A lone tryptophan, set in a β-strand, marks this site on small ribosomal subunit protein bS6. The site spans several strands and nearby loops, and the binder is an antibody Fv with chains VH and VL. All structures here are computed, and so is every verdict on whether a substitution helps, harms or preserves binding.

Target: MAKYEILYIIRPNIEEEAKNALVARFDSILTDNGATVVESKDWEKRRLAYEIQDFREGLYHVVNVEANDATALNEFDRLSKINGDILRHMIVKLDA

Starting design: VH: QVQLKQSDAELVKPGASVKISCKASGYTFTNYIMHWVKQKPEQGLDWIGYIDLENGETKYNEKFKDKVTLTADKSSSTASMHLNSLTSEDSAVYFCKRKTVLGHYWGQGTTLTVSS VL: DILMTQSHKFMSTSVGDRVSITCKASQDIGEYVAWYQQKPGRSPKVLIYSAFLRQTGVPDRFTGSGSGTDFTLTISNVQSEDLTDYFCQQFLDAPLTFGVGTKLELK

Modelled complex:
């Protein structure tokens, strides 16, 4: 079982209810596709190294994930790229 | 806040073995991977390998697989690097390092001097 | 192994200037690059990771850019404390590999 750490950066002006729904949905994308969400936590608002979609900051959310293959990570990646509230995401395999 | 505290500098003779330790604290996410890096004076940095502090799983750079053994003590959150059959080429600063999506964190370094 | 190349070992600048330090990967690494500052006798300090994410406590004058194989660390409004060593690292695949560094010096 491989270990992953995911960061995704949410637009800073999102409504709190919408943010909570987004986080819940993306946690479910991982679990519905065979991964285990070990921890999913808001981190903090941070300034970005460059402007993304006219934002200079974003809300950081971190997820620790265990999976036997890349199926869940690939689906997360795909859906993150098309979601309008996610400015950027990063999936890091911790054991590489 | 993430802290990595390494053991003190070592002065050892050729042929000996040494243990360098790194104690981790401050990070609350379930990321227990500890990396090790070698830096020689006026040279680049070399990745040695990693150990998972949770379960002891390791991976080594092929360059170091016969020189280095990584161990972990889960109860104290301490990783240790054992270097054997020391030569002058092993004289370097050795760093432990954690890679997270929130940042990369380095220990203060442990200087190893192998001298007759 | 993924080779990280910094073409300039030394670069000269003045306080207040804008300087860009480059790094090239031997294969596509997406955005999986980190930029470090290292002062003599100290451990490396990460400035920018994942090409664009700034480490907590790093001043706004440090920015990163690039994707694929070509990456740039830019320092705007250079300060005297910025006149030190900078290097890149890829963290896409093992073995993790580092650039040899660029020393930023006073012109």
């Amino acid at each position: 079982m491989a270990k992953y750490e995911i960061l995704y950066i949410i637009r800073p002006n999102i409504e709190e209810e919408a943010k909570n729904a987004l986080v819940a949905r993306f946690d479910s994308i991982l679990t519905d596709n065979g991964a285990t969400v070990v921890e999913s936590k808001d981190w903090e608002k941070r300034r970005l190294a460059y402007e993304i979609q006219d934002f200079r900051e974003g809300l950081y959310h971190v997820v620790n994930v265990e999976a036997n293959d890349a199926t869940a990570l690939n689906e997360f990646d795909r859906l993150s790229k098309i979601n309008g509230d996610i400015l950027r995401h990063m999936i890091v395999k911790l054991d590489a | 806040q993430v802290q990595l505290k390494q053991s003190d500098a070592e002065l050892v003779k050729p042929g000996a073995s040494v243990k360098i330790s790194c104690k981790a604290s401050g990070y609350t996410f379930t990321n227990y991977i500890m990396h090790w890096v070698k830096q020689k004076p006026e040279q680049g940095l070399d990745w040695i390998g990693y150990i998972d502090l949770e379960n002891g799983e390791t991976k080594y750079n092929e360059k170091f697989k016969d020189k280095v053994t990584l161990t972990a003590d889960k109860s104290s959150s301490t990783a240790s690097m054992h270097l054997n059959s020391l030569t002058s080429e092993d004289s370097a600063v050795y760093f432990c390092k954690r890679k997270t999506v929130l940042g990369h964190y380095w220990g203060q370094g442990t200087t190893l001097t192998v001298s007759s | 192994d993924i080779l990280m190349t910094q073409s300039h070992k030394f670069m000269s600048t003045s306080v207040g200037d804008r300087v860009s330090i480059t790094c090239k990967a031997s294969q596509d690494i997406g955005e999986y690059v980190a930029w470090y500052q290292q002062k003599p006798g100290r451990s490396p300090k990460v400035l920018i990771y994942s090409a664009f994410l700034r480490q907590t406590g790093v001043p706004d004058r440090f920015t990163g850019s690039g994707s694929g194989t070509d990456f740039t660390l830019t320092i705007s409004n250079v300060q005297s404390e910025d006149l030190t060593d900078y290097f890149c690292q890829q963290f896409l695949d093992a073995p993790l590999t580092f650039g040899v560094g660029t020393k930023l010096e006073l012109k």

Numbering is sequential along each chain. Antibody residues carry VH or VL; the rest are the target's.

## Trial 1: VH 31

Problem: What does VH Asn31Arg, in CDR-H1, do to the starting design?

Solution: Computed binding goes down sharply. The asparagine hydrogen-bonds to Glu5 and rests against Leu94. Arginine might seem a natural partner for glutamate, but the model cannot place this variant reliably, perhaps because the side chain is too long.

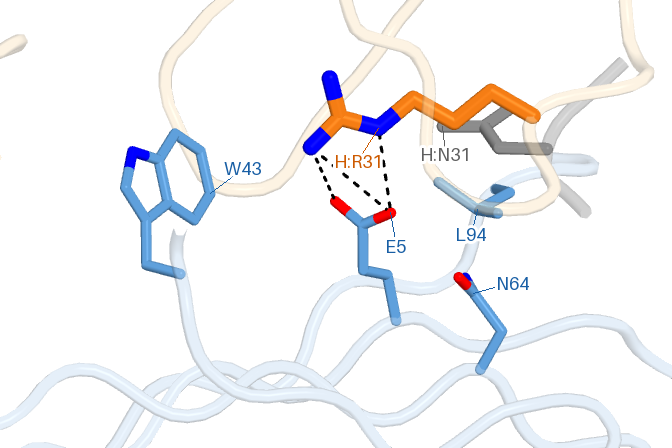
VH Asn31Arg near Glu5, Trp43, Asn64 and Leu94, with the old side chain gray, the new one orange and target residues blue. Throughout, dashed lines are the polar contacts of just the one model drawn; a bond that most other predictions lack is treated as absent in the text.

## Trial 2: VH 52 and 54

Problem: How does VH Asp52Gly/Glu54Pro, in CDR-H2, compare?

Solution: It is a poorer predicted binder, so the starting design stays. Glycine cannot form the salt bridge that VH Asp52 makes with Lys3, while VH Glu54 has no stable contact to lose. The new pose is uncertain, and either substitution could be responsible.

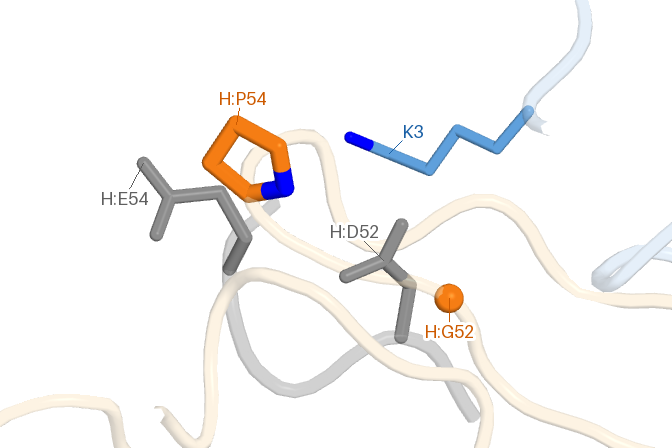
VH Asp52Gly/Glu54Pro with Lys3.

## Trial 3: VH 30 and 54

Problem: What follows from VH Thr30Pro/Glu54Asp, spanning CDR-H1 and CDR-H2?

Solution: Computed binding goes up sharply, and both substitutions are carried forward. The threonine touches Val38 and hydrogen-bonds through its backbone to Glu39. Proline gives up that bond but lies against Val38, Glu39 and Asn64, and may stiffen the loop. VH Asp54, like the glutamate, makes no lasting contact, though the pairing prevents crediting proline alone.

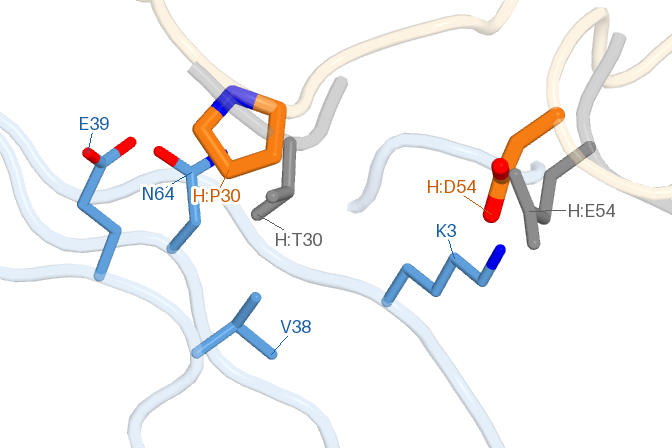
VH Thr30Pro/Glu54Asp with Lys3, Val38, Glu39 and Asn64.

## Trial 4: VH 50

Problem: What happens when VH Tyr50Asn replaces a ring in CDR-H2 with an amide?

Solution: The variant ranks better and becomes the best design so far. Asparagine keeps the tyrosine's hydrogen bond to the Asp95 backbone without its packing. VH Lys59 gains a salt bridge to Asp95, possibly using the freed space, while VL Leu53 loses touch with Met90.

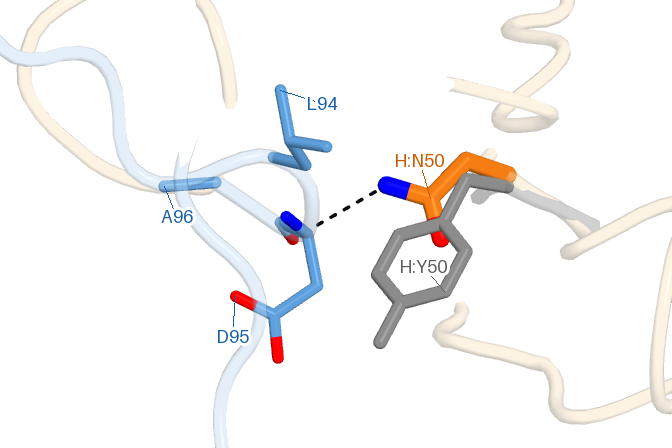
VH Tyr50Asn with Leu94, Asp95 and Ala96.

## Trial 5: VH 101

Problem: How does VH Val101Thr, which puts a hydroxyl in CDR-H3, fare?

Solution: It is predicted to bind far more weakly. Valine nestles among Glu5, Ile6, Leu7, Val62, Met90 and Val92, its backbone hydrogen-bonded to Glu5. Threonine adds another bond to Glu5 but loses Val62, and VH Tyr27 and VH Asn31 lose their own bonds to Glu5. A hydroxyl probably suits this largely nonpolar pocket poorly.

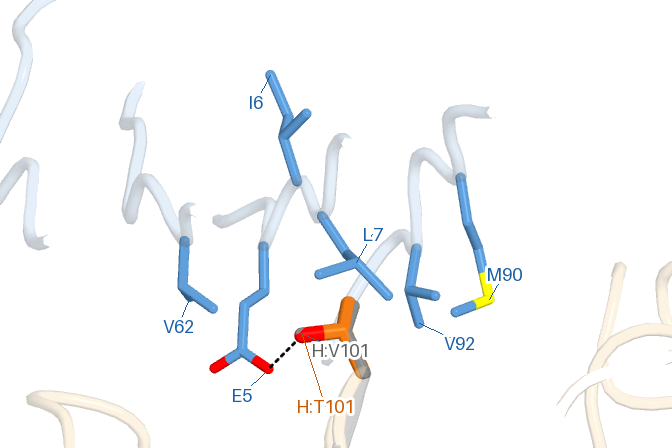
VH Val101Thr with Glu5, Ile6, Leu7, Val62, Met90 and Val92.

## Trial 6: VH 30 and 100

Problem: Where does VH Pro30Asp/Thr100Ile, in CDR-H1 and CDR-H3, rank?

Solution: Far worse than the best design so far, and no dependable pose emerges. Aspartate removes the proline ring and could bring negative charge near Glu39. VH Thr100 only grazes Glu5, but isoleucine there may share the blame.

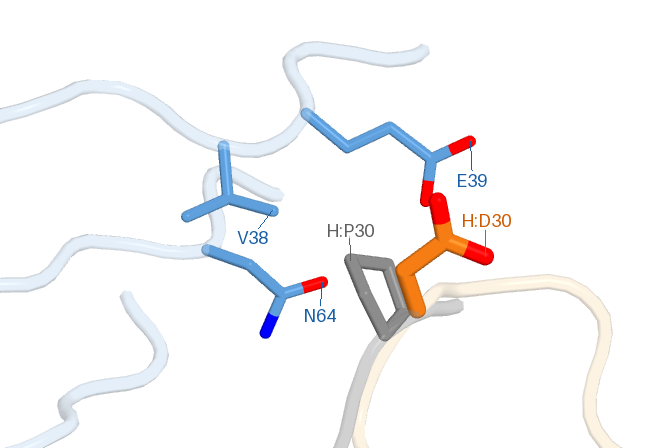
VH Pro30Asp with Val38, Glu39 and Asn64.

## Trial 7: VH 101

Problem: What does one extra carbon do in VH Val101Ile?

Solution: Computed binding goes down. Isoleucine keeps the backbone bond and most of valine's neighbours, but not Val62. VH Tyr27 leaves Glu5 and VH Phe29 leaves Lys41, despite gains elsewhere such as VH Leu102 on Tyr60. The added bulk may shift how the antibody sits.

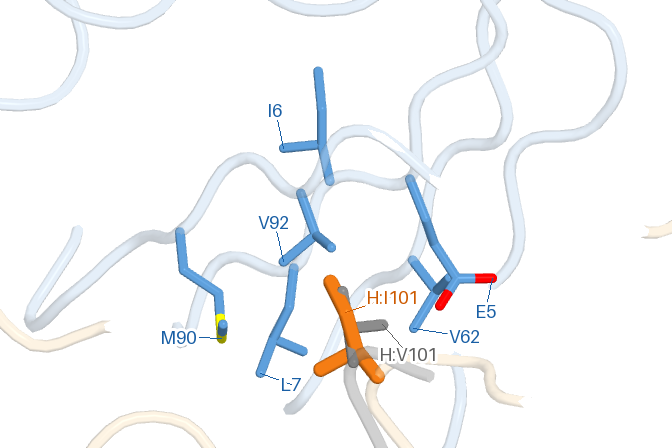
VH Val101Ile with Glu5, Ile6, Leu7, Val62, Met90 and Val92.

## Trial 8: VH 27

Problem: What is the effect of VH Tyr27Asn in CDR-H1?

Solution: The variant is less likely to bind, by the model. Tyrosine touches and hydrogen-bonds to Glu5, whereas asparagine, presumably too short, holds no target residue. New contacts elsewhere, including VH Thr28 with Trp43, do not make up the difference.

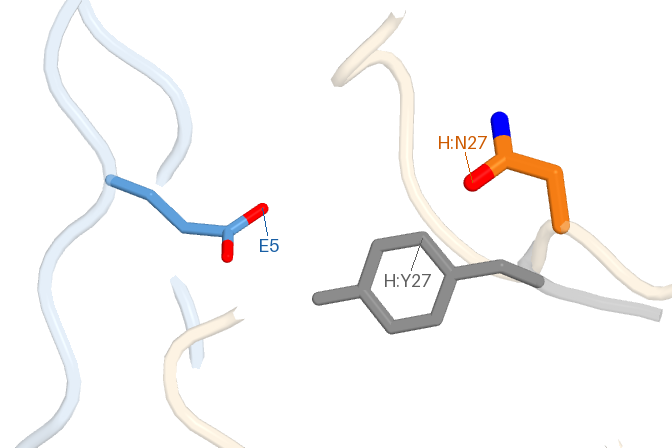
VH Tyr27Asn with Glu5.

## Trial 9: VL 49

Problem: What comes of the framework substitution VL Tyr49Ile?

Solution: It gives a better predicted binder and is carried forward. Both side chains touch Met90, so the explanation may lie nearby. VL Ser50 trades its Met90 contact for a backbone hydrogen bond to Arg88, VL Phe52 reaches Leu7, and VH Lys59 settles against Asp95. The smaller isoleucine may let CDR-L2 fit more closely.

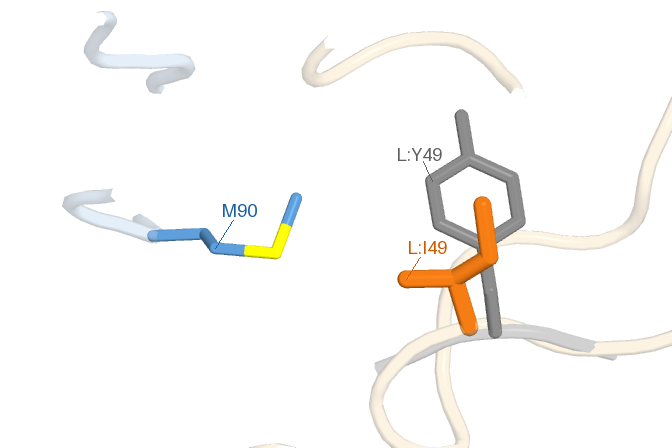
VL Tyr49Ile with Met90.

## Trial 10: VH 29 and VL 53

Problem: How do tyrosines in CDR-H1 and CDR-L2, VH Phe29Tyr/VL Leu53Tyr, change the ranking?

Solution: The pair ranks far worse. VH Phe29 lies against Trp43 and Val62, but its replacement touches Glu39 instead, perhaps because the hydroxyl disfavors that nonpolar patch. VL Tyr53 touches Met90 and hydrogen-bonds to Arg88, where leucine only skims the target. Meanwhile VL Glu31 loses its salt bridge to Arg88, and VH Val101 loses Met90. The two tyrosines' effects cannot be separated.

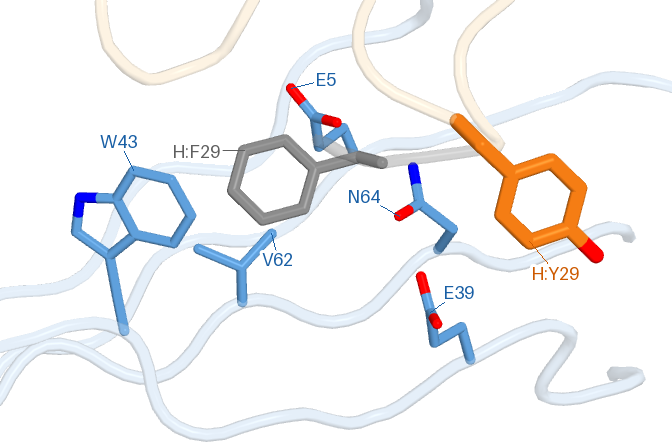
VH Phe29Tyr with Glu5, Glu39, Trp43, Val62 and Asn64.

## Trial 11: VH 101

Problem: What if the branch moves one carbon outward, in VH Val101Leu?

Solution: Weaker binding is predicted. Like threonine and isoleucine, leucine retains the backbone bond to Glu5 but misses Val62. VH Asn31 also parts from Glu5. Taken together, these variants suggest that the pocket selects for both valine's size and its nonpolar character.

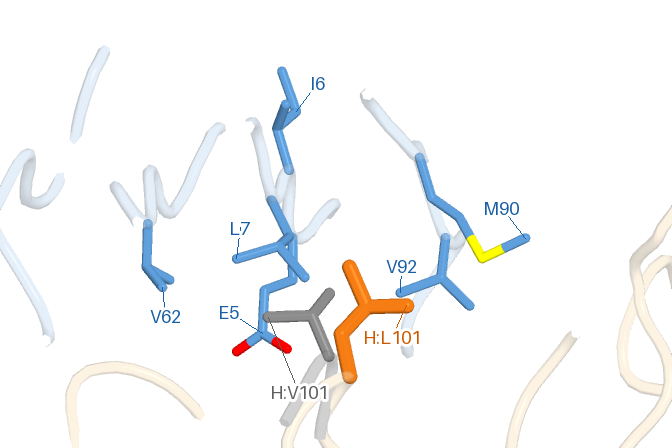
VH Val101Leu with Glu5, Ile6, Leu7, Val62, Met90 and Val92.

## Trial 12: VH 28 and VL 96

Problem: What do rings in CDR-H1 and CDR-L3, VH Thr28Tyr/VL Leu96Phe, bring?

Solution: Computed binding goes down. VH Tyr28 loses the threonine's contact with Trp43, while VL Phe96 touches Ala96 as leucine does. VH Asn50 and VH Lys59 both let go of Asp95. Either ring could be disturbing the fit.

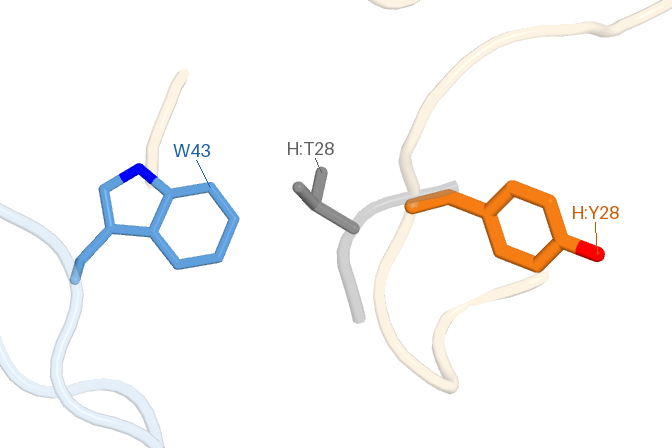
VH Thr28Tyr with Trp43.

## Trial 13: VL 96

Problem: How does the model judge VL Leu96Pro in CDR-L3?

Solution: The ranking is about the same, and leucine stays. Proline also touches Ala96, which suggests that a smaller nonpolar residue suffices. Shifts elsewhere, such as VL Tyr32 replacing VL Phe52 against Met90, appear to balance out.

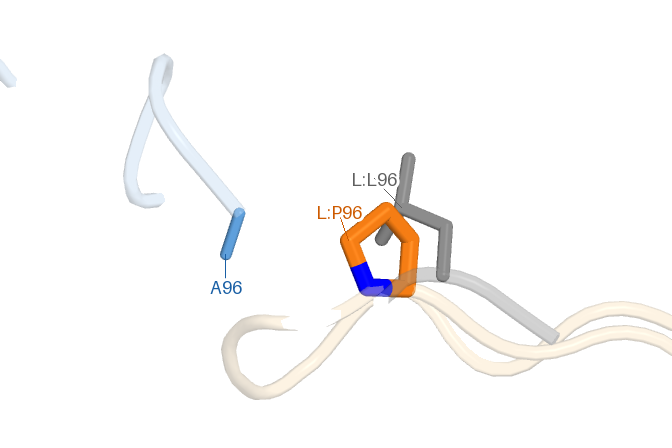
VL Leu96Pro with Ala96.

## Trial 14: VH 31

Problem: What does lengthening a CDR-H1 amide do in VH Asn31Gln?

Solution: It makes a poorer predicted binder. Glutamine keeps Leu94 but loses both the packing and the hydrogen bond with Glu5. Alongside the arginine result, this suggests that the position needs asparagine's short reach.

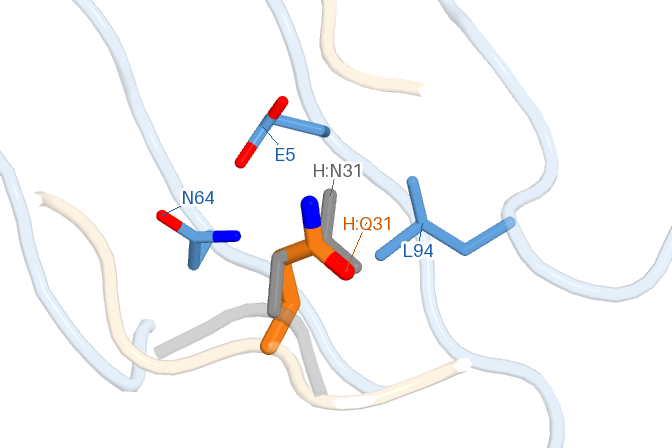
VH Asn31Gln with Glu5, Asn64 and Leu94.

## Trial 15: VL 91

Problem: What happens with VL Phe91Leu in CDR-L3?

Solution: The variant is far less likely to bind, by the model. The ring covers Met90 and Val92, whereas leucine merely brushes Ala96. The salt bridge from VL Glu31 to Arg88 and packing around Asp95 also go, although VH Glu57 gains a salt bridge to Lys3. The broad ring probably helps seat the whole interface.

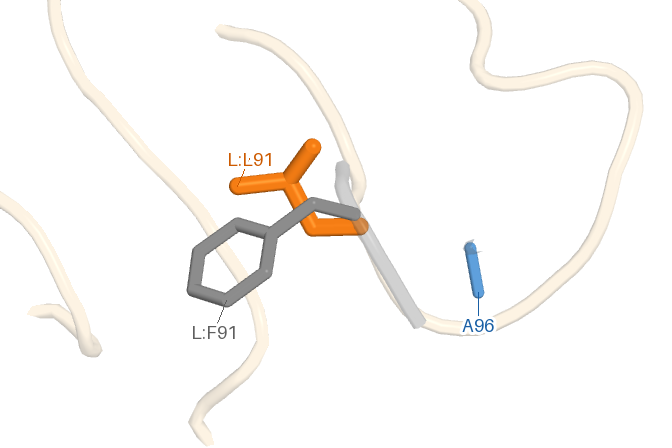
VL Phe91Leu with Ala96, the old binder laid onto the new pose.

## What the target wants

The best design overall comes from trial 9 and carries VH Thr30Pro/Tyr50Asn/Glu54Asp and VL Tyr49Ile. It ranks far better than the start, with a confidently modelled interface.

Final design: VH: QVQLKQSDAELVKPGASVKISCKASGYTFPNYIMHWVKQKPEQGLDWIGNIDLDNGETKYNEKFKDKVTLTADKSSSTASMHLNSLTSEDSAVYFCKRKTVLGHYWGQGTTLTVSS VL: DILMTQSHKFMSTSVGDRVSITCKASQDIGEYVAWYQQKPGRSPKVLIISAFLRQTGVPDRFTGSGSGTDFTLTISNVQSEDLTDYFCQQFLDAPLTFGVGTKLELK

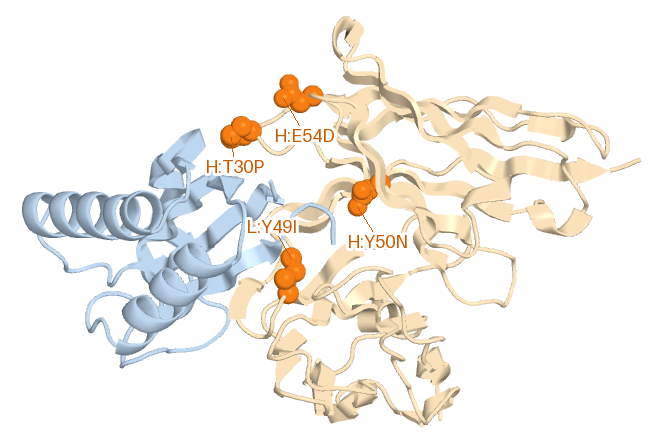
The final complex, with the target pale blue, the binder pale orange and side chains that differ from the start as orange spheres.

The predictions favor a closely fitted nonpolar centre: valine at VH 101 among Leu7, Val62, Met90 and Val92, phenylalanine at VL 91 over Met90 and Val92, and isoleucine at VL 49 beside Met90. Less directly, they support VH Phe29 against Trp43 and VH Pro30 against Val38.

Around this centre they favor short amides, with VH Asn31 bonding to Glu5 and VH Asn50 to the Asp95 backbone. The salt bridges from VH Asp52 to Lys3 and VL Glu31 to Arg88 look worth keeping, though neither is tested alone. Tyrosine is preferred to asparagine at VH 27, while VL 96 accepts leucine or proline.

They advise against a polar or larger side chain at VH 101, a longer one at VH 31, and giving up the ring at VL 91. In these models, an extra hydrogen bond or salt bridge does not make up for lost nonpolar fit.